The binder covers a patch of the bacterial large ribosomal subunit protein bL21 where strands meet a long loop. The strands display aromatic, aliphatic and polar side chains, including a lysine, while the loop mixes charged and small nonpolar residues.

Target sequence: MYAIIETGGKQIKVTEGQEIYVEKIAAEANDSVTFDKVLFVGGDDVKVGAPYVDGASVTAKVEKQGRQKKITVIKFKPKKNYHRKQGHRQPYTKLVVEKINA

Starting antibody Fv: VH: QVQLVQSGAEVKKPGASVKVSCKASGYTFGYALIHWVRQAPGQGLEWMGYIVPLVDYTNYHQNFKDRVTMTRDTSISTAYMELSRLRSDDTAVYYCARQLDKRQFMYIMDPWGQGTTVTVSS VL: DIVMSQSPSSLSASVGDRVTITCKSSQSLFRSSKGINLLAWYQQKPGKSPKLLIYWASTLQSGVPDRFSGSGSGTDFTLTISSLQPEDFATYYCQQALKGITFGQGTKLEIK

This is the structural model for those sequences.
């Protein structure tokens, strides 16, 4: 089973246990976040949003906050003062998908 | 009334590509999957894949994934199926079909387009 | 993939007959979490596109005459036409939706 969610103006396909990178969300490592803008559920089940699937959600655990590099993976660990700086690199939140509630 | 109207018949040579259109009306185009199914002469139905028009996501049957591309243009409520590197055994009627709306838990198709005959011959 | 086998491949019948067509899958189509079988039946008349008759093995699609019925569970399914009408001469296909989408090879129902 997979879902397509909308977050940060982007559409992301997710499966349970998958690591995903999204536009930065204000959260700490090990926080749980919930995405309720589910556009589609596929695989074993099929549910099509109009535009969102009613009652569907995806829960995920925050693994880290980071910033992109032009060519290479962001290696620097995020801190709160990092959020205060004008970044020349795009900030992101790394999540692990826990459950697709369809 | 929900309706799917497909493009006209095509005659192609081996090695060419074909692009079939499927124009939808009578429902909100983004809110239902479009399936593509083909039927060779005198044969049964073969599912090729689907597109999710809302999010431009596709899922292809393994037998076609290297040669098929499914797209859509939401501004004109139209889905497309392109099959490349055509062979003589690609001669078939190609159907688009809408996922039956709100029938959760199962991929099912209603209604179907009228079909597009594609003939591949030397 | 899941193999769908229909029986018979063809049959001849008269108007008013009771007709039974079977469909067997290589795997159980029962989704225990939902309590449903992921099987559908389609009718295709010559030169026409398929039409949905039945889904979830036994649920009749809107506008389909009640002389059509579906039964079965797991791997064995049956489409029954209780009293055959002239417009029922067609080819019938079963379809699974448990893993991907696969159709049976079809059963052609002809006038005797």
């Amino acid at each position: 089973m997979y879902a397509i969610i909308e977050t940060g103006g982007k559409q992301i396909k997710v499966t349970e246990g998958q690591e995903i990178y999204v536009e930065k969300i204000a959260a700490e490592a090990n926080d749980s976040v919930t995405f309720d803008k589910v556009l589609f559920v596929g695989g074993d089940d099929v549910k099509v949003g109009a535009p969102y699937v009613d009652g569907a959600s995806v829960t995920a655990k925050v693994e880290k906050q980071g910033r992109q590099k032009k060519i290479t993976v962001i290696k620097f660990k995020p801190k709160k003062n990092y959020h205060r700086k004008q970044g020349h690199r795009q900030p992101y939140t790394k999540l692990v998908v826990e459950k697709i509630n369809a | 009334q929900v309706q799917l109207v497909q493009s006209g018949a095509e005659v192609k040579k081996p090695g060419a590509s074909v692009k079939v259109s499927c124009k939808a009306s009578g429902y909100t185009f983004g809110y239902a999957l479009i399936h593509w199914v083909r039927q060779a002469p005198g044969q049964g139905l073969e599912w090729m894949g689907y597109i999710v028009p809302l999010v431009d996501y596709t899922n292809y049957h393994q037998n076609f994934k290297d040669r098929v591309t499914m797209t859509r243009d939401t501004s004109i409520s139209t889905a497309y199926m392109e099959l490349s590197r055509l062979r003589s055994d690609d001669t078939a009627v190609y159907y688009c079909a809408r996922q039956l709306d709100k029938r959760q838990f199962m991929y099912i198709m209603d209604p179907w387009g009228q079909g597009t005959t594609v003939t591949v011959s030397s | 993939d899941i193999v769908m086998s229909q029986s018979p491949s063809s049959l001849s019948a008269s108007v008013g007959d009771r007709v039974t067509i079977t469909c067997k899958s290589s795997q159980s189509l029962f989704r225990s979490s939902k309590g449903i079988n992921l099987l559908a039946w389609y009718q295709q008349k010559p030169g026409k596109s398929p039409k949905l008759l039945i889904y979830w093995a036994s649920t009749l699609q809107s506008g389909v005459p009640d002389r059509f019925s579906g039964s079965g569970s797991g791997t064995d399914f049956t489409l029954t036409i209780s009293s055959l009408q002239p417009e029922d001469f067609a080819t019938y296909y079963c379809q699974q939706a448990l893993k991907g989408i696969t159709f049976g090879q079809g059963t052609k129902l002809e006038i005797k």

All structures and effects here are computed, and none has been confirmed by experiment. The prefixes H: and L: mark the binder's heavy and light chains, unprefixed residues belong to the target, and numbering is sequential along each chain. Each mutant is made from and compared with the template, the best design so far.

## Mutant 1

Problem: What do H:L33I, H:L54F and H:M106N, one in each heavy-chain CDR, do together?

Solution: Predicted affinity falls sharply. In the template, H:Leu33 rests against Phe40, Val46 and Val48, H:Leu54 meets Leu39 and Pro51, and H:Met106 grazes Val46. The mutant has no reliable modelled position. Reshaping the leucines may spoil their nonpolar fit, but no mutation can be singled out.

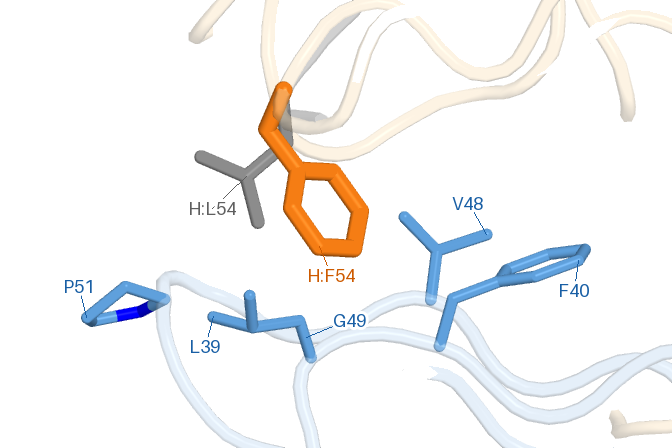
H:L54F is overlaid on the template's pose near Leu39 and Pro51, with the old side chain gray, the new one orange and target residues blue. These views use one predicted model apiece and draw its polar contacts as dashes; the text follows the consensus of the predictions, so the two can differ.

## Mutant 2

Problem: How does H:V52S in CDR-H2 fare?

Solution: It is predicted to be deleterious. H:Val52 lies against Phe40, and the model cannot place the mutant with confidence. Small, polar serine is probably a poorer partner for that aromatic ring.

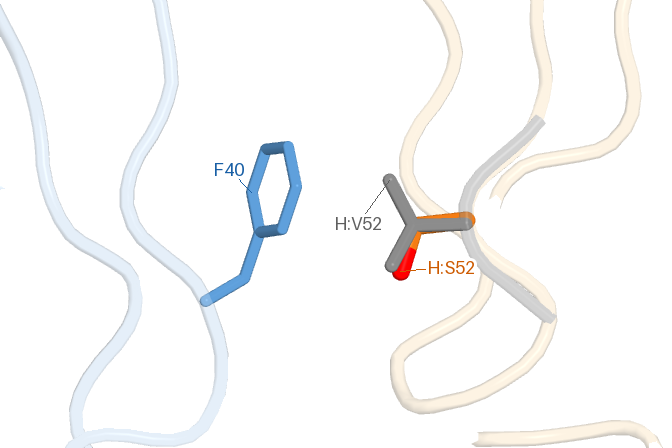
H:V52S is overlaid on the template's pose beside Phe40.

## Mutant 3

Problem: What follows from H:A32S in CDR-H1?

Solution: The mutation is predicted to be neutral, and the template stays. Alanine and serine both only brush Val48, so the added hydroxyl seems to have little to gain or disturb.

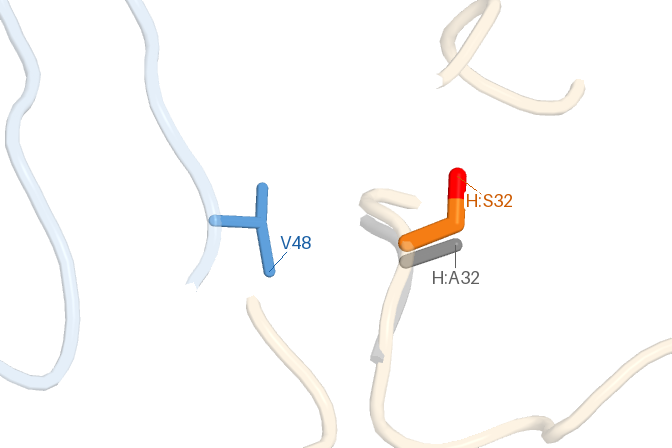
H:A32S is shown beside Val48.

## Mutant 4

Problem: What is the effect of H:Y50S in CDR-H2 with H:Q104D in CDR-H3?

Solution: A weaker binder is expected. In the template, H:Tyr50 hydrogen-bonds to Tyr2 and leans on Phe40, while H:Gln104 lies along Lys47. The mutant's placement is uncertain. Losing the tyrosine ring may outweigh any attraction between aspartate and Lys47, though the two effects are not separated.

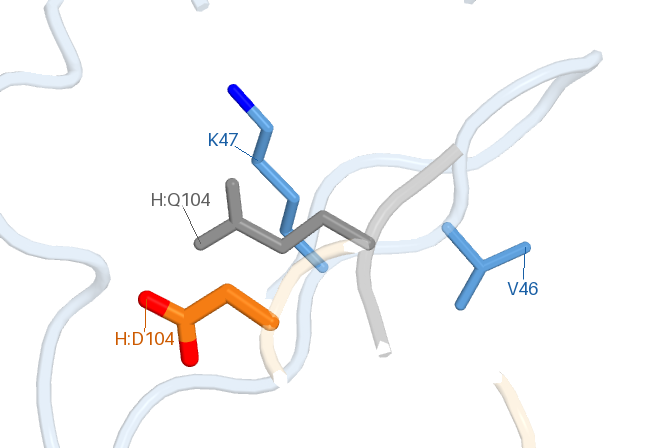
H:Q104D appears with Val46 and Lys47.

## Mutant 5

Problem: How do H:Y31R in CDR-H1 and H:L54I and H:V55L in CDR-H2 combine?

Solution: By the model, the mutant is less likely to bind, and no dependable pose emerges. The template's H:Tyr31 covers Ala50 and Pro51, H:Leu54 meets Leu39 and Pro51, and H:Val55 sits among Ile4, Gln11 and Leu39. Added charge or altered branching could each disturb this largely nonpolar fit.

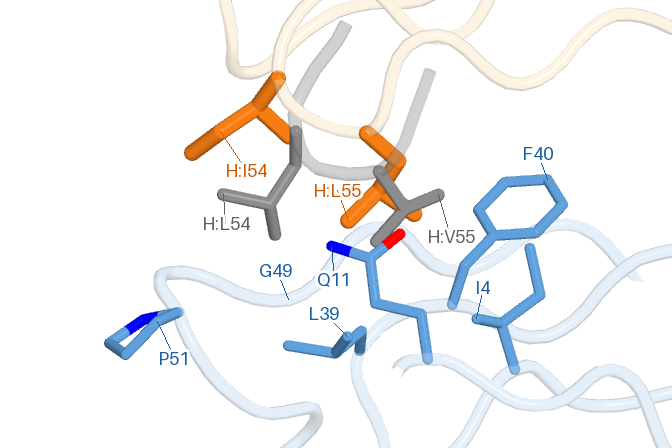
H:V55L and H:L54I are shown with Ile4, Gln11, Leu39 and Pro51.

## Mutant 6

Problem: What happens when H:Y50R accompanies L:K34T in CDR-L1?

Solution: The pair is predicted to be strongly deleterious, and the complex is left undefined. L:Lys34 only skims Asp45 in the template, whereas H:Tyr50 engages Tyr2 and Phe40. Replacing that ring with a flexible cation is the likelier cause, although it is not isolated.

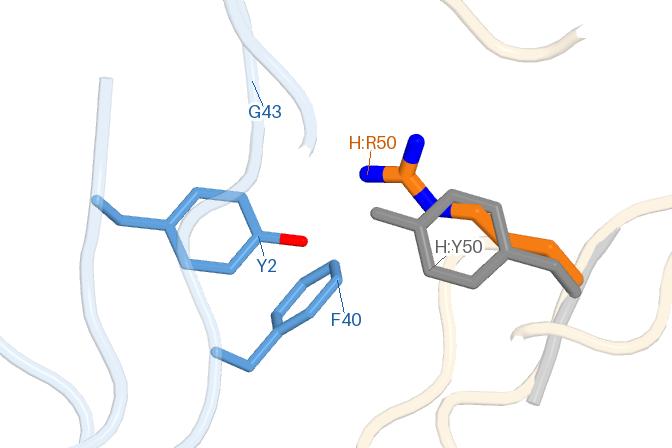
H:Y50R is overlaid on the template's pose near Tyr2, Phe40 and Gly43.

## Mutant 7

Problem: What comes of H:V52F with the CDR-H3 mutations H:F105V and H:M106F?

Solution: Predicted affinity falls. Beforehand, H:Val52 contacts Phe40, H:Phe105 contacts Lys47, and H:Met106 hardly reaches Val46. The new contacts cannot be read reliably. A ring at H:52 might crowd Phe40, and valine at H:105 might cover less of the lysine.

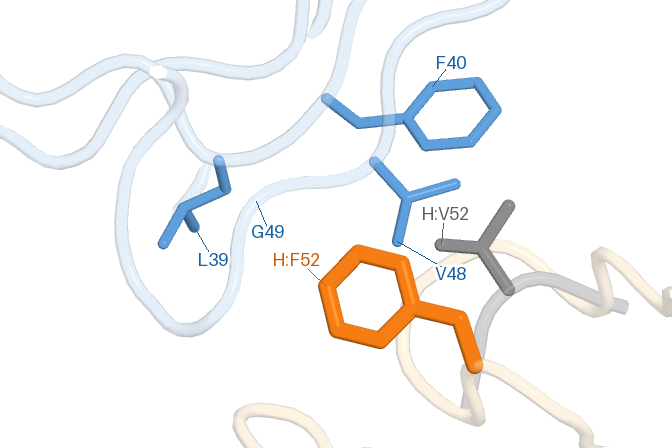
H:V52F is drawn with Leu39, Phe40 and Val48.

## Mutant 8

Problem: How does the combination of H:A32S, H:Y57D in CDR-H2 and H:M106F perform?

Solution: Predicted affinity rises, and all three mutations enter the template. H:Tyr57 lies against Tyr2, Ile4 and Lys13, hydrogen-bonding to the lysine. H:Asp57 instead forms a salt bridge with Lys13, hydrogen-bonds to Tyr2 and still meets Ile4. The other two positions remain marginal, and L:Arg31 loses its packing against Asp44. The new charge pair plausibly explains the gain, but is not tested alone.

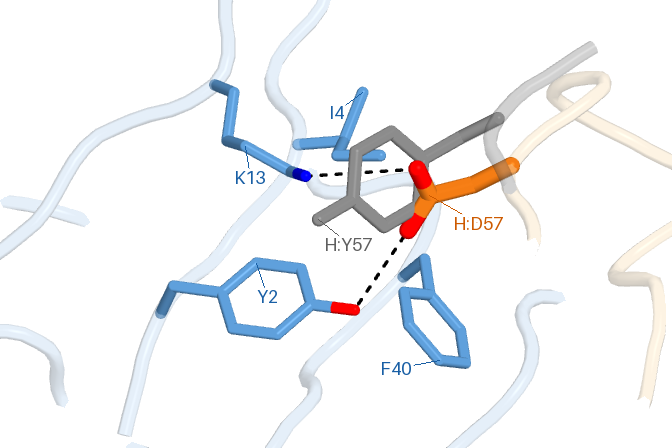
H:Y57D is shown among Tyr2, Ile4, Lys13 and Phe40.

## Mutant 9

Problem: What do H:V55N, H:D57E and H:F106N do to this template?

Solution: The mutant is expected to be a much weaker binder, and it finds no convincing pose. Asparagine brings a polar amide to where H:Val55 meets Ile4 and Leu39. Glutamate keeps the charge of H:Asp57, but may be too long to pair well with Tyr2 and Lys13. Either could matter, as could replacing H:Phe106, despite its faint contact with Val46.

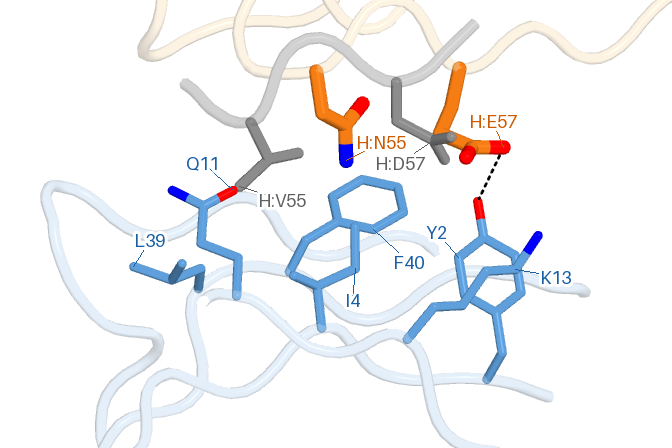
H:D57E and H:V55N appear with Tyr2, Ile4, Gln11, Lys13 and Leu39.

## Mutant 10

Problem: What does H:V55M do alone?

Solution: Predicted affinity falls steeply. Valine fits among Ile4, Gln11 and Leu39, while the methionine mutant cannot be placed reliably. Both residues are nonpolar, so the site probably selects for a compact shape, consistent with the earlier losses involving leucine and asparagine.

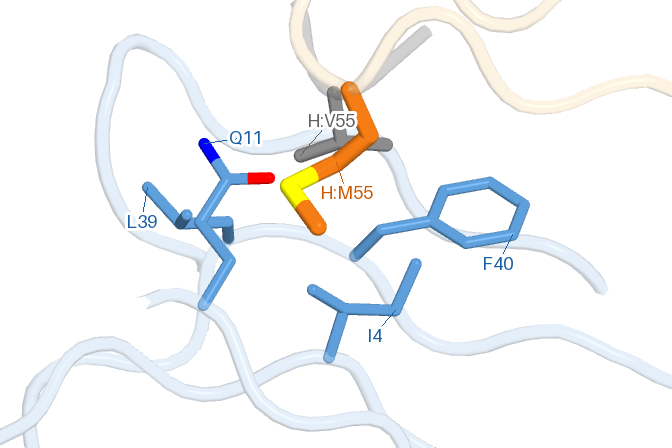
H:V55M is overlaid on the template's pose near Ile4, Gln11 and Leu39.

## Mutant 11

Problem: How does H:D57W compare with the template?

Solution: It is predicted to be deleterious. Tryptophan spreads over Tyr2, Ile4, Lys13 and Phe40, but gives up the salt bridge to Lys13 and the hydrogen bond to Tyr2. Broader packing apparently does not repay those polar interactions.

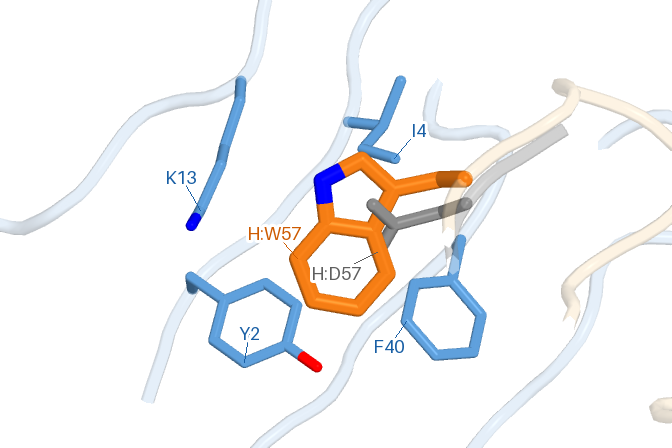
H:D57W is drawn with Tyr2, Ile4, Lys13 and Phe40.

## Mutant 12

Problem: What results from H:L33M, H:Q104I and the CDR-L1 mutation L:R31N?

Solution: Binding is less likely, by the model. H:Met33 reaches Phe40 and Val46 as well as Val48, which leucine already contacts. However, H:Ile104 loses the contact with Lys47, and L:Asn31 loses the salt bridge to Asp45. Releasing these charged loop residues may cost more than methionine adds.

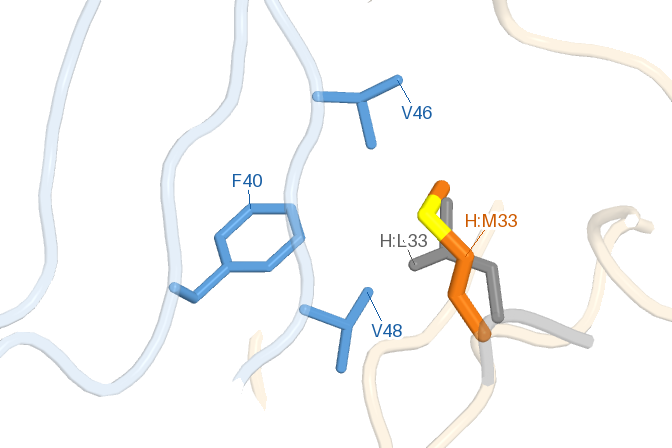
H:L33M is shown with Phe40, Val46 and Val48.

## Mutant 13

Problem: Where do H:Y50R, H:D57G and L:R31L lead?

Solution: A far weaker binder is expected, with no trustworthy pose. Glycine and leucine cannot make the template's salt bridges to Lys13 and Asp45, which may explain the drop. H:Tyr50 only grazes Tyr2 and Val46 in this template, though arginine there could also contribute.

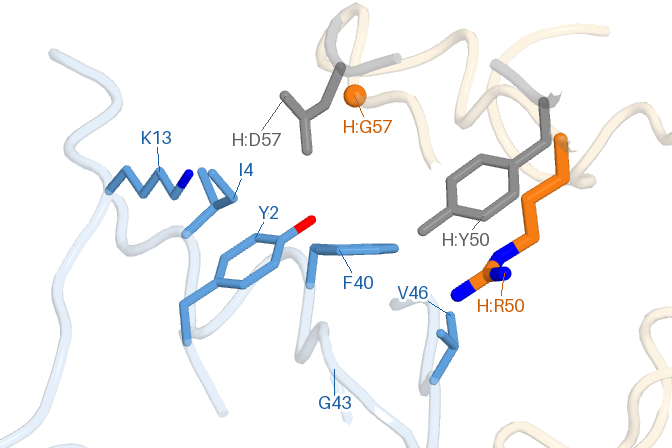
H:D57G and H:Y50R appear with Tyr2, Lys13, Phe40 and Val46.

## Mutant 14

Problem: What is the effect of H:Q99G in CDR-H3?

Solution: It is predicted to be beneficial and joins the template. Glutamine just brushes Val46, and glycine makes no lasting target contact. Nearby, H:Phe106 gains packing against Val48, while H:Tyr107 loses its hydrogen bond to the Gly43 backbone. The benefit seems indirect, perhaps because glycine lets CDR-H3 settle differently.

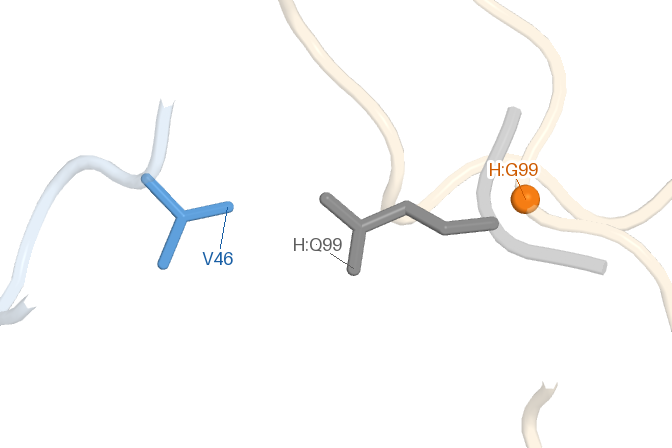
H:Q99G is shown near Val46.

## Mutant 15

Problem: How do H:D57Y, H:Q104Y and H:F106N fare together?

Solution: They are predicted to be strongly deleterious. H:Tyr57 keeps a hydrogen bond to Tyr2 and reaches Phe40, but loses Ile4 and the Lys13 salt bridge. H:Asn106 gives up phenylalanine's packing against Lys47 and Val48. H:Tyr104 contacts Asp45 as well as Lys47, apparently without compensating. The lost salt bridge is a plausible cause, as with H:D57W.

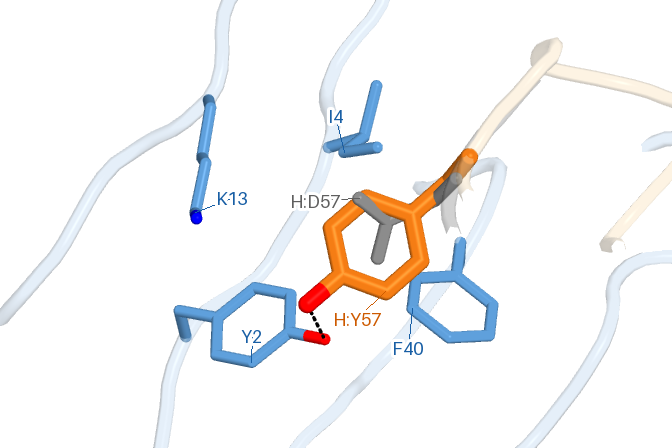
H:D57Y is drawn among Tyr2, Ile4, Lys13 and Phe40.

## Mutant 16

Problem: What happens with H:S32D, H:Y50W and H:L54I?

Solution: Predicted affinity falls a long way. H:Asp32 loses serine's light touch on Val48, and neighboring H:Leu33 no longer packs there. H:Ile54 contacts Pro51 in place of Leu39 and Gly49, while H:Trp50 meets Val46 more fully than tyrosine does. Poorer coverage of Leu39 and Val48 may be responsible, but the mutations are not separated.

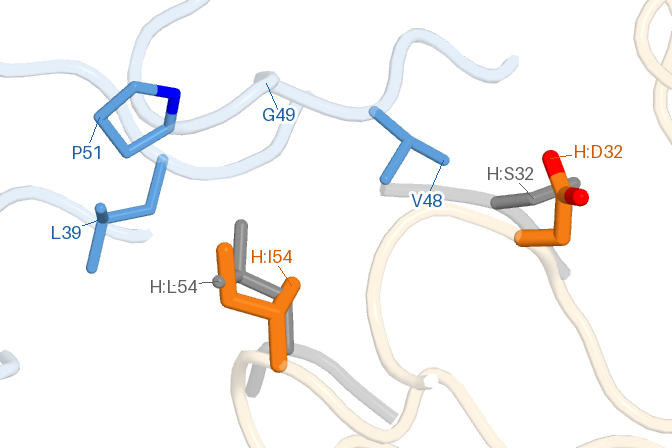
H:L54I and H:S32D appear with Leu39, Val48, Gly49 and Pro51.

## Mutant 17

Problem: What do the adjacent CDR-H3 mutations H:F106N and H:Y107F do?

Solution: The mutant is expected to be a stronger binder and becomes the template. H:Asn106 only skims Val46 and Val48, whereas phenylalanine packs against Lys47 and Val48. H:Phe107 keeps the ring on Val46 and sheds a hydroxyl, at a position that no longer hydrogen-bonds to Gly43. These contacts do not explain the gain. The result does caution against blaming H:Asn106 alone for earlier losses.

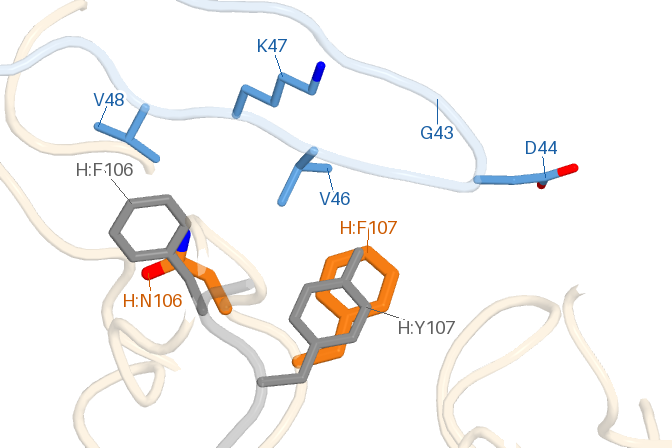
H:Y107F and H:F106N are shown with Gly43, Val46, Lys47 and Val48.

## Mutant 18

Problem: How does H:D57T affect the design?

Solution: The model makes it less likely to bind, so the template stays. Threonine touches Ile4 and Phe40 but lacks aspartate's bonds to Tyr2 and Lys13, again suggesting that a short, negatively charged side chain suits this spot.

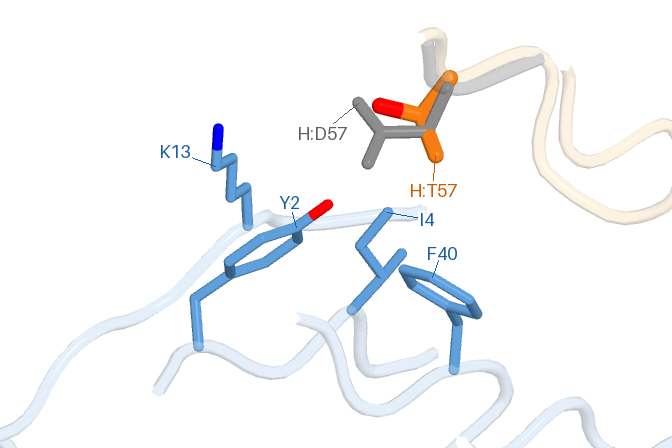
H:D57T is drawn with Tyr2, Ile4, Lys13 and Phe40.

## What the predictions favor

Mutant 17 ranks best overall, with a confidently modelled interface and a predicted affinity far above that of the start. It carries H:A32S, H:Y57D, H:Q99G, H:M106N and H:Y107F.

Final sequence: VH: QVQLVQSGAEVKKPGASVKVSCKASGYTFGYSLIHWVRQAPGQGLEWMGYIVPLVDDTNYHQNFKDRVTMTRDTSISTAYMELSRLRSDDTAVYYCARGLDKRQFNFIMDPWGQGTTVTVSS VL: DIVMSQSPSSLSASVGDRVTITCKSSQSLFRSSKGINLLAWYQQKPGKSPKLLIYWASTLQSGVPDRFSGSGSGTDFTLTISSLQPEDFATYYCQQALKGITFGQGTKLEIK

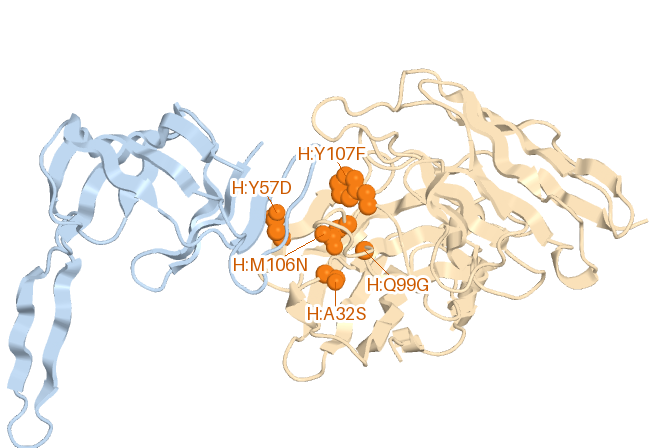
The final complex shows the target in pale blue and the binder in pale orange, with side chains that differ from the start as orange spheres.

Against the strands, the predictions favor compact nonpolar side chains next to a short acidic one. H:Val52 covers Phe40, H:Val55 fits among Ile4, Gln11, Leu39 and Phe40, and H:Asp57 pairs with Lys13 and Tyr2. Single mutations argue against serine at H:52, methionine at H:55, and tryptophan or threonine at H:57.

Along the target's loop, the favored design sets H:Tyr31 and H:Leu54 against Pro51, H:Leu33 against Val48, H:Phe107 against Val46 and H:Gln104 along Lys47, while L:Arg31 and L:Lys34 form salt bridges with Asp45. These preferences are less certain, because those positions change only in combination. Glycine at H:99 is favored without any steady contact of its own. Overall, the predictions favor keeping rings and leucines on the nonpolar surface, offering opposite charges to Lys13 and Asp45, and avoiding extra bulk that comes at the price of a salt bridge.